The target was a bacterial SnoaL-like domain-containing protein, or possibly one domain of it: MLTQEAIKELAIDWYKKLDVHVPMVEVLPLLADAELEMVFPEATVYGYAGFEGWFQRVIRIFFDEVHTVKSVESEISGDKATVKVVVQWEASVWNAPEPFSKRIKCDAFQTWEVKLNDAGKVIISKYIVDGLEYHEGSATL

The starting binder was an antibody Fv: VH: EVQLQESGAELMKPGASVKISCKATGYSITSRYMEWIKQRPGHSLEWIGEIYPGTGRTYYNEKVKGKVTFTADASSNTAYMQLSSLTSEDSAVYYCARGKYYTGYWGQGTTLTVSS VL: DIELTQSPATLSVTPGDSVSLSCRASQSVLMAVHWYQQKSHESPRLLIKYASESMSGIPSRFSGSGSGTDFTLSINSVETEDFGVYFCQQRDSFSKTFGGGTKLDIK

Predicted starting complex, target first:
């Protein structure tokens, strides 16, 4: 059964995995494949293949990532839900040959669609970064 | 500058219906949620629900289901809340407010008095 | 519905005093607690979003803290303009519940 608590646990687990740059095999169970659509500020990607391309680029660019989940609001309808996520994202980036890395700190505002898969697990089928609000002193993308 | 201007105070009899308006300036109501909040004298704030005027999608607090209807008119940049079958429990100040993640802009409030 | 319990219900103080207002949620709301000030005959005003983030133009004597279930609004050196009612609101659930309020009165 899809519950708000399960959706919160999914969100927390998802960002923990992003923070430590887990292997693909550990993150794919959280995602749909055929119907997956992810809208990032820089690109829209589809399915596991699209996500892999995005993920491998991101883990090479950003380091010392910290996601702090500020809110997870869901509207559940049967085995599906629309979810609004606010997460604080911190990350470092180094643009060679600059002498210092830059630090990003922003709030990301996101809309997800989630559903139960055939195994009864909550998975993300749509993942939209609606916008970013940079904290004072943050580098920008 | 964002401003929300509500319609004036209403004095109504039990059983009647009333429609409170909230005119927005400084932005298009089709781009943001509009919320409605109730405050009876000496009581806390009660979230009634919200409308997204861009799609017409509405969400109501379960406690007010069947009592309240939200509508919006994009051409006049105005949101509306209709209350039906009024009772003395509906006597309150009603605020419209703009928020998606937190309520940053508030109307001035519309006082509704329901008396026999 | 997530219930928010604010305490104390009324707090009588002299200008210059420092005070803390409590908001407790019946279950975790992460950081999705927002604080509002309502002065007599006025609309509420948002002071603090996401437990601790001050809105633009809010005096630095206001600060917020907490996460999960226990949240605090602190006013360092209360001024006469600060008297009124303070509400917390959670927005981690569909119902978007407000607390009962804390009235800050002059002693």
């Amino acid at each position: 059964m899809l519950t708000q608590e399960a959706i919160k646990e999914l969100a927390i687990d998802w960002y923990k995995k992003l923070d430590v740059h887990v292997p693909m095999v550990e993150v794919l169970p959280l995602l749909a494949d055929a119907e997956l659509e992810m809208v990032f500020p820089e690109a829209t990607v589809y399915g596991y293949a699209g996500f892999e391309g995005w993920f491998q680029r991101v883990i090479r660019i950003f380091f010392d990532e910290v996601h702090t989940v500020k809110s997870v609001e869901s509207e559940i309808s049967g085995d599906k839900a629309t979810v609004k996520v606010v997460v604080q994202w911190e990350a470092s980036v180094w643009n060679a040959p600059e002498p210092f890395s830059k630090r990003i700190k922003c709030d990301a505002f996101q809309t997800w669609e989630v559903k139960l898969n055939d195994a009864g697990k909550v998975i993300i089928s749509k993942y939209i970064v609606d916008g970013l609000e940079y904290h004072e002193g943050s580098a920008t993308l | 500058e964002v401003q929300l201007q509500e319609s004036g105070a209403e004095l109504m009899k039990p059983g009647a219906s009333v429609k409170i308006s909230c005119k927005a300036t400084g932005y298009s109501i089709t781009s943001r949620y509009m919320e409605w909040i109730k405050q009876r004298p000496g009581h806390s704030l009660e979230w009634i629900g919200e409308i997204y005027p861009g799609t017409g999608r509405t969400y109501y607090n379960e406690k007010v289901k069947g009592k309240v209807t939200f509508t919006a008119d994009a051409s006049s940049n105005t949101a509306y809340m209709q209350l039906s079958s009024l009772t003395s429990e509906d006597s309150a100040v009603y605020y419209c407010a703009r928020g998606k993640y937190y309520t940053g802009y508030w109307g001035q409030g519309t006082t509704l008095t329901v008396s026999s | 519905d997530i219930e928010l319990t604010q305490s104390p219900a009324t707090l009588s103080v002299t200008p210059g005093d420092s005070v803390s207002l409590s908001c407790r949620a019946s279950q975790s709301v992460l950081m999705a607690v927002h604080w509002y000030q309502q002065k007599s005959h006025e609309s509420p005003r948002l002071l603090i979003k996401y437990a601790s983030e001050s809105m633009s133009g809010i005096p630095s004597r206001f600060s917020g803290s907490g996460s999960g279930t226990d949240f605090t609004l602190s006013i360092n050196s209360v001024e006469t303009e600060d008297f009124g009612v303070y509400f917390c609101q959670q927005r981690d659930s569909f119902s978007k519940t407000f607390g009962g309020g804390t009235k800050l009165d002059i002693k």

The site centered on the target strand running from T68 to E75. Around it lay the helical residues K8 and I12 and further strands bearing K84, V86, D107, F109, D130 and E133, a mix of charged and hydrophobic side chains.

Binder residues are marked HC (heavy chain) or LC (light chain) and numbered sequentially along each chain, not by an antibody scheme. Each trial altered the template, meaning the best design up to that point. All structures, and all gains, losses and ties in binding, were computed rather than measured.

## Trial 1: LC M31->S

LC M31, in CDR-L1, packed against target K70 and shared a backbone-to-backbone hydrogen bond with it. In the model, LC M31->S appeared to leave the binder far worse at binding, with no reliable placement on the target. Serine can make the same backbone bond, so the likelier loss was methionine's long, nonpolar surface against the lysine.

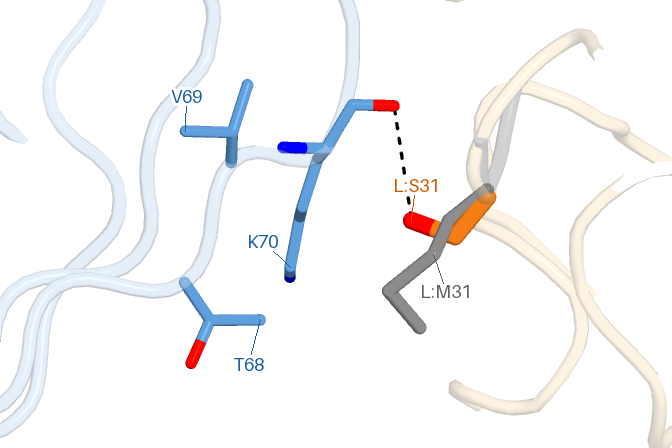
LC M31->S beside target T68, V69 and K70, with the old side chain gray, the new one orange and target residues blue. The close-ups each come from a single predicted structure, whose polar contacts are dashed; only those that persist from model to model count as bonds in the text.

## Trial 2: LC A32->P

Next door, LC A32 also hydrogen-bonded to target K70 through the backbone, and it rested on S71. Judged against the template, LC A32->P conferred greatly diminished predicted binding. No dependable complex emerged. Proline lacks an amide hydrogen and restricts the backbone, either of which could have spoiled the loop's pairing with the target strand.

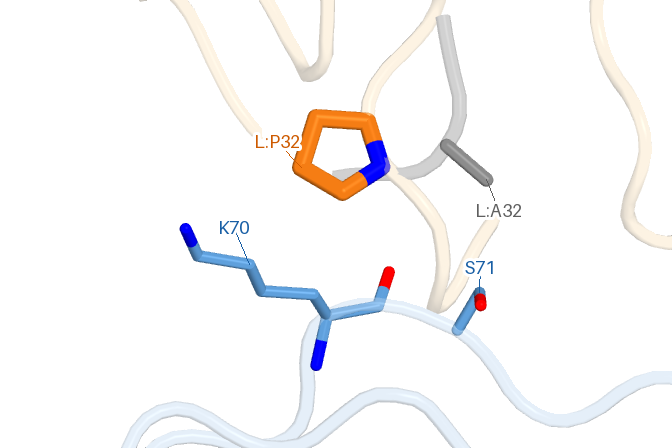
LC A32->P, laid onto the earlier design's pose, with target K70 and S71.

## Trial 3: LC K96->V

LC K96, in CDR-L3, formed a salt bridge with target E73. Carrying LC K96->V, the binder was predicted to bind far worse than the template. Its position on the target became uncertain. Valine is short and uncharged, so it probably left the glutamate without a needed partner.

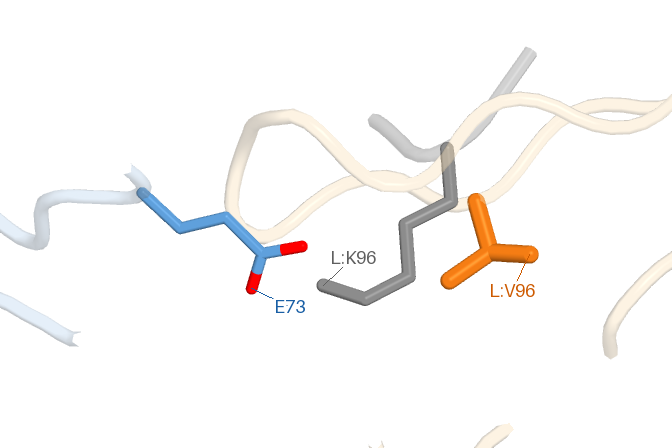
LC K96->V with target E73.

## Trial 4: HC Y59->I

HC Y59, in CDR-H2, lay against target E75. In the model, HC Y59->I left binding about where it had been, and the template kept its tyrosine. The isoleucine made no consistent contact with the target, which suggested that this packing contributed little.

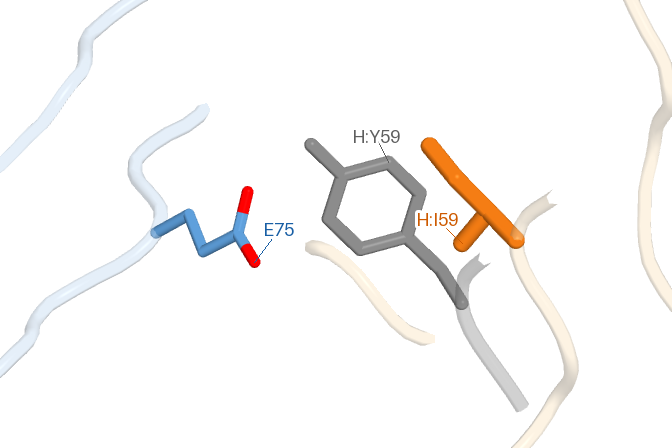
HC Y59->I with target E75.

## Trial 5: LC E53->Y

LC E53, in CDR-L2, made a salt bridge with target K70 while sitting near the like-charged D107. Compared with the template, LC E53->Y sharply reduced predicted binding. The variant found no convincing bound arrangement. Any relief from repulsion by D107 was apparently outweighed by losing the attraction to K70, or by having to fit a bulky ring.

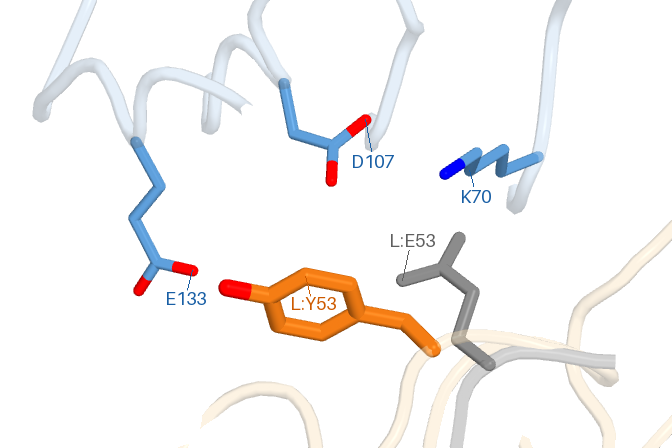
LC E53->Y with target K70, D107 and E133.

## Trial 6: LC D92->L

LC D92, in CDR-L3, formed a salt bridge with target K8 and a hydrogen bond to the backbone of V72. With LC D92->L, the binder was expected to bind far more weakly than the template. It could not be placed with confidence. Leucine is roughly aspartate's shape but can make neither interaction, so this spot seemed to need polar chemistry.

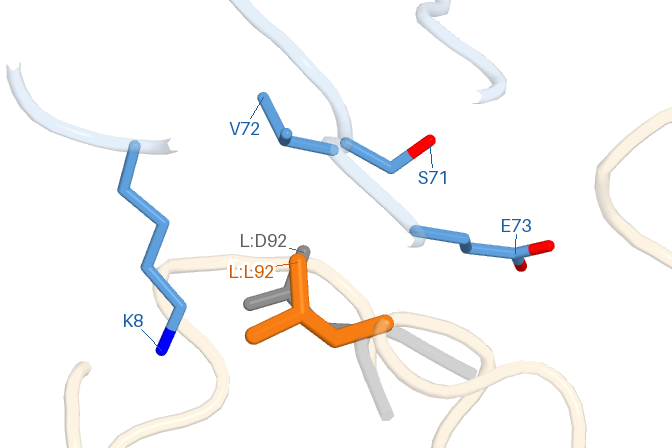
LC D92->L with target K8, S71, V72 and E73.

## Trial 7: LC F94->R

LC F94, also in CDR-L3, only grazed target E73. In the model, LC F94->R made the binder better at binding, and the variant became the template.

The arginine lay along target E73, S74 and E75 and formed salt bridges with E73 and E75. Elsewhere, HC K100 began to pack against target K84. A long, positive side chain probably suited this acidic stretch better than a nonpolar ring had.

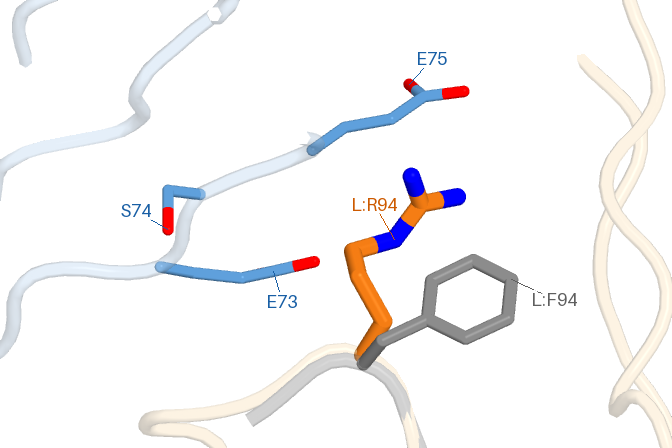
LC F94->R with target E73, S74 and E75.

## Trial 8: HC Y102->W

HC Y102, in CDR-H3, had no lasting contact with the target. Judged against the template, HC Y102->W conferred improved predicted binding, and it was carried forward.

The tryptophan packed on target F109, which HC Y101 already touched. LC R94 stopped packing on E73 but kept its salt bridges. The larger ring system presumably reached hydrophobic surface that tyrosine had left uncovered.

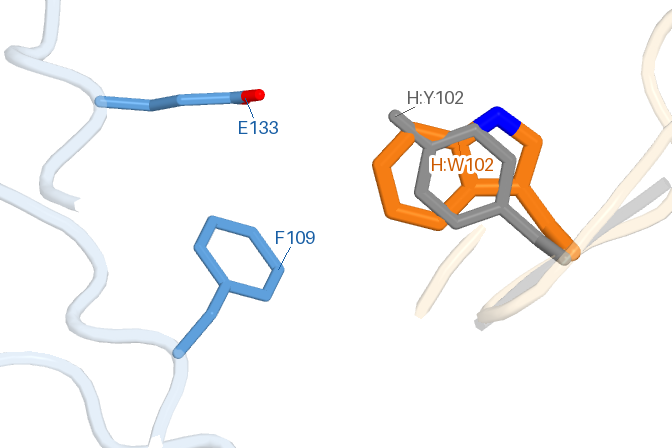
HC Y102->W with target F109 and E133.

## Trial 9: LC L30->W

LC L30, in CDR-L1, sat against target K8, K70, S71 and V72, where helix met strand. Carrying LC L30->W, the binder was predicted to bind far worse than the template. No trustworthy pose was found. Tryptophan may have been too bulky for this niche, pushing the neighboring backbone away from K70.

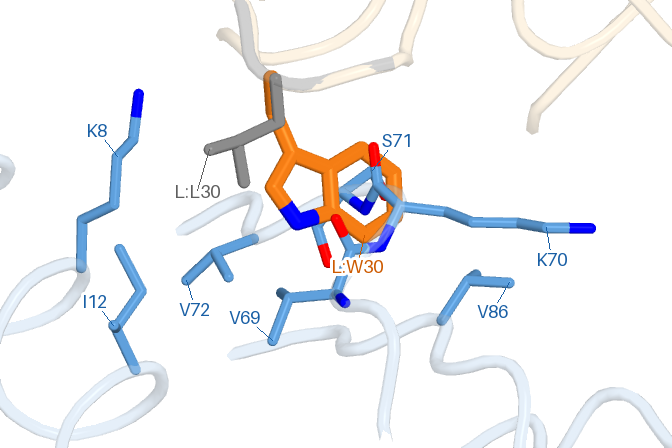
LC L30->W, laid onto the earlier design's pose, with target K8, I12, V69, K70, S71, V72 and V86.

## Trial 10: LC R94->H

LC R94 bridged to target E73 and E75 and packed on the latter. In the model, LC R94->H left the binder worse at binding, so arginine stayed. Histidine packed on E73 and hydrogen-bonded to it, but no longer engaged E75. Being shorter and mostly neutral, it likely could not match arginine's reach or charge.

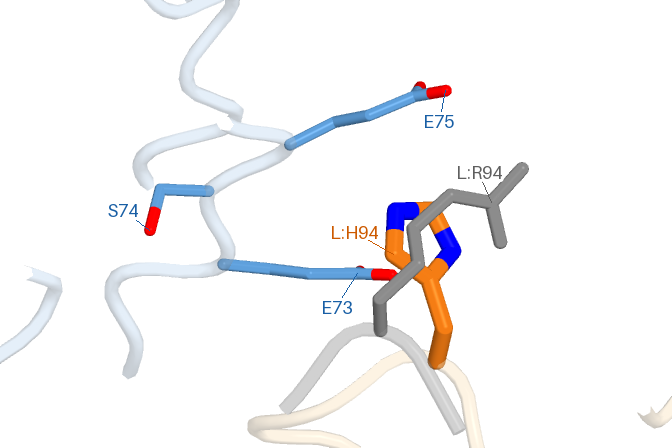
LC R94->H with target E73, S74 and E75.

## Trial 11: LC Y50->R

LC Y50, in CDR-L2, packed against target K70 and V86. Relative to the template, LC Y50->R brought a large drop in predicted binding. The model offered no credible complex. Arginine would have put positive charge beside a lysine and removed the flat ring that covered the valine, and either could have been costly.

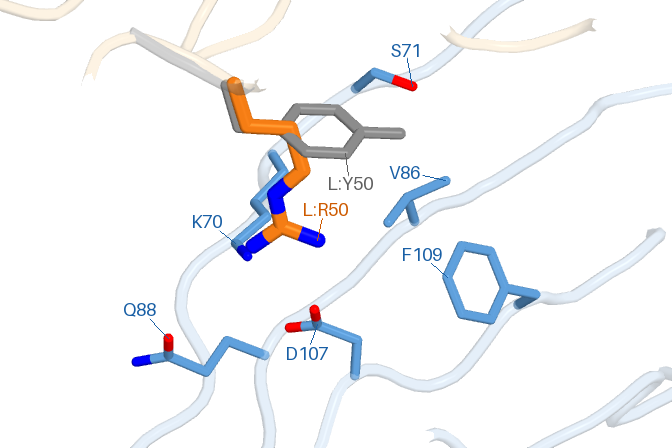
LC Y50->R, laid onto the earlier design's pose, with target K70, S71, V86, Q88, D107 and F109.

## Trial 12: HC K100->R and LC L30->F

HC K100, in CDR-H3, packed on target K84, while LC L30 touched K8, K70, S71 and V72. Carrying HC K100->R and LC L30->F together, the binder was predicted to bind better, and it became the template.

The arginine formed a salt bridge with target D130, though it sat near the like-charged K84. The phenylalanine kept leucine's contacts and added I12 and V69, plausibly filling a niche too tight for tryptophan. Either substitution, or both, could have produced the gain.

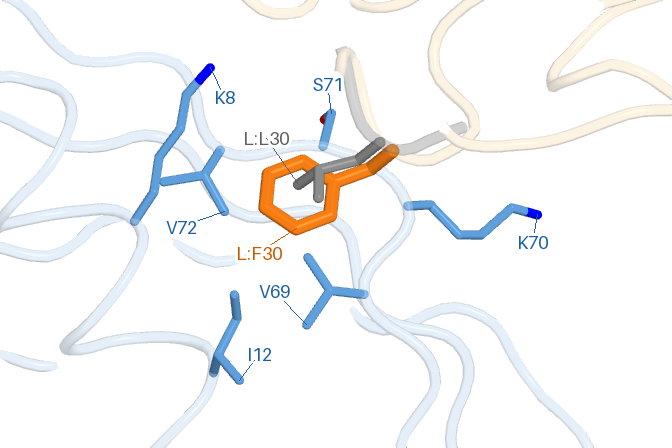
LC L30->F with target K8, I12, V69, K70, S71 and V72.

## Trial 13: HC Y101->S and LC F30->L

HC Y101, in CDR-H3, covered target V86 and F109, and LC F30 spanned K8, I12 and V69 through V72. In the model, combining HC Y101->S with LC F30->L weakened binding, and neither was kept.

Serine scarcely reached V86 and F109, and leucine gave up K8, I12 and V69. HC R100 was no longer close to K84. Reduced hydrophobic packing was the likely cause, but the loss could not be divided between the sites.

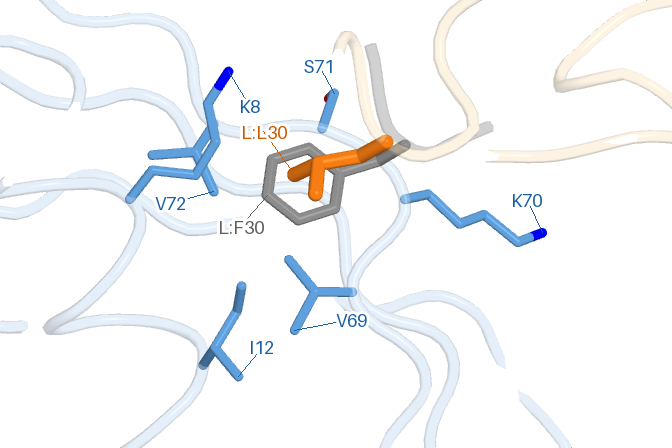
LC F30->L with target K8, I12, V69, K70, S71 and V72.

## Trial 14: LC E53->D

LC E53 still paired with target K70, close to D107. Judged against the template, LC E53->D conferred essentially no change in predicted binding, and glutamate was retained. Aspartate preserved both the salt bridge and the proximity to D107, while LC D92 picked up a hydrogen bond to target S71. Charge seemed to matter more here than exact length.

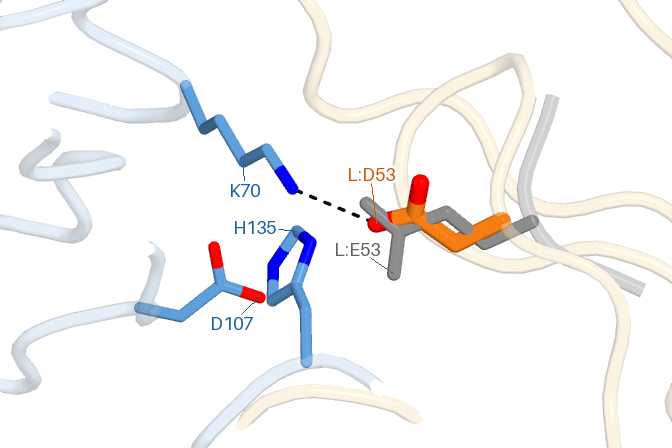
LC E53->D with target K70, D107 and H135.

## Trial 15: LC E53->H

The same glutamate, the salt-bridge partner of target K70, was next replaced by histidine. With LC E53->H, the binder was expected to bind far worse than the template. It had no well-defined pose. Like tyrosine, histidine offered a ring and no negative charge, which supported the idea that K70 needed an acidic partner.

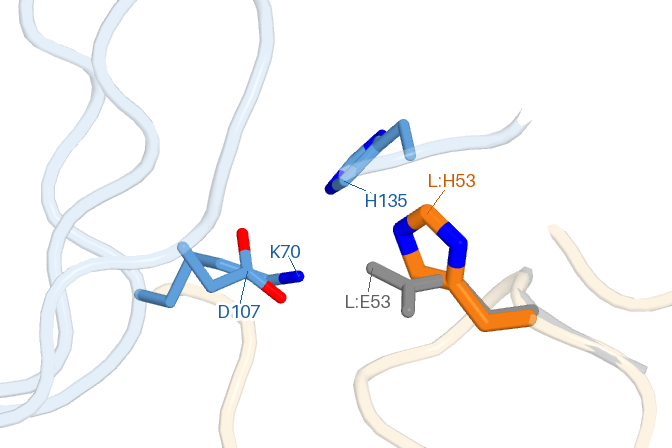
LC E53->H, laid onto the earlier design's pose, with target K70, D107 and H135.

## Trial 16: LC F30->I and LC R94->K

LC F30 packed between the target's helix and strand, and LC R94 packed on and bridged to E73 and E75. In the model, LC F30->I with LC R94->K left the binder far worse at binding.

Isoleucine held V69 through V72 but lost K8 and I12. Lysine kept its packing and salt bridge with E73 but lost E75, and LC K96 now lay near the like-charged target K84. Each replacement preserved the general chemistry while covering less of the target, so either may have contributed.

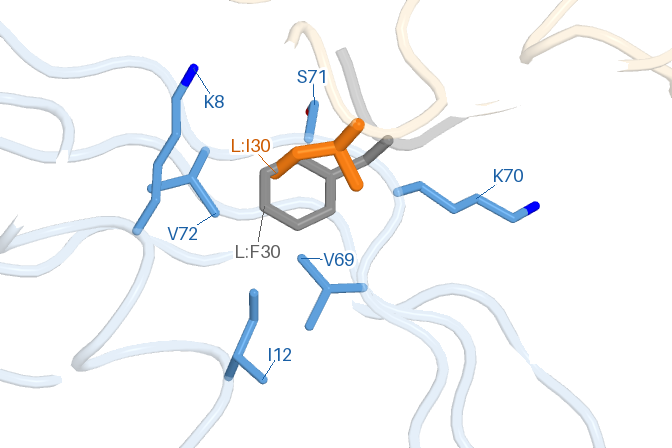
LC F30->I with target K8, I12, V69, K70, S71 and V72.

## Trial 17: LC D92->S

LC D92 still linked target K8 and the V72 backbone. Compared with the template, LC D92->S conferred much poorer predicted binding.

Serine kept the hydrogen bond to V72 but not the salt bridge, although LC Q27 gained a hydrogen bond to K8. Farther off, HC W102 lost its packing on F109 and LC R94 its salt bridge with E73. Taken with the leucine result, this suggested that polarity alone was insufficient and that the negative charge helped seat the whole binder.

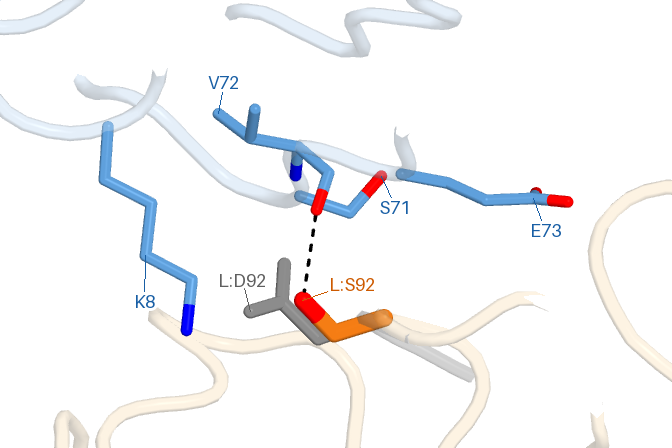
LC D92->S with target K8, S71, V72 and E73.

## What the predictions favored

The best design came from trial 12 and carried HC K100->R, HC Y102->W, LC L30->F and LC F94->R. It was predicted to bind far better than the starting antibody, with a confidently modelled interface.

Its sequence was: VH: EVQLQESGAELMKPGASVKISCKATGYSITSRYMEWIKQRPGHSLEWIGEIYPGTGRTYYNEKVKGKVTFTADASSNTAYMQLSSLTSEDSAVYYCARGRYWTGYWGQGTTLTVSS VL: DIELTQSPATLSVTPGDSVSLSCRASQSVFMAVHWYQQKSHESPRLLIKYASESMSGIPSRFSGSGSGTDFTLSINSVETEDFGVYFCQQRDSRSKTFGGGTKLDIK

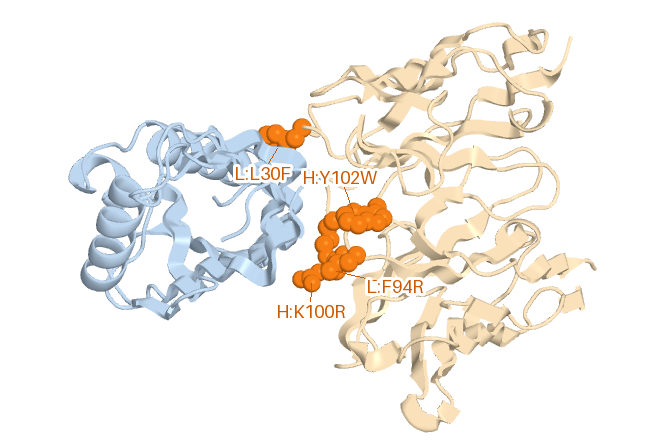
The final complex, with the target pale blue, the binder pale orange and side chains that differ from the start as orange spheres.

The predictions favored a light chain built around target K70. LC M31 and LC A32 paired with its backbone, LC M31 and LC Y50 packed against it, and an acid at LC 53, either glutamate or aspartate, met its charge. They also favored aspartate at LC 92 for K8, lysine at LC 96 for E73, and arginine at LC 94 to span E73 and E75.

Aromatic side chains suited the hydrophobic patches, with tryptophan at HC 102 on F109. The best design also had tyrosine at HC 101 over V86 and F109, phenylalanine at LC 30 reaching I12 and V69, and arginine at HC 100 facing D130, though these were tested only in paired substitutions. HC 59 tolerated losing its contact.

The changes to avoid, by these predictions, were removing the charge at LC 53, 92, 94 or 96, shrinking LC 31 to serine, and placing proline at LC 32, arginine at LC 50 or tryptophan at LC 30.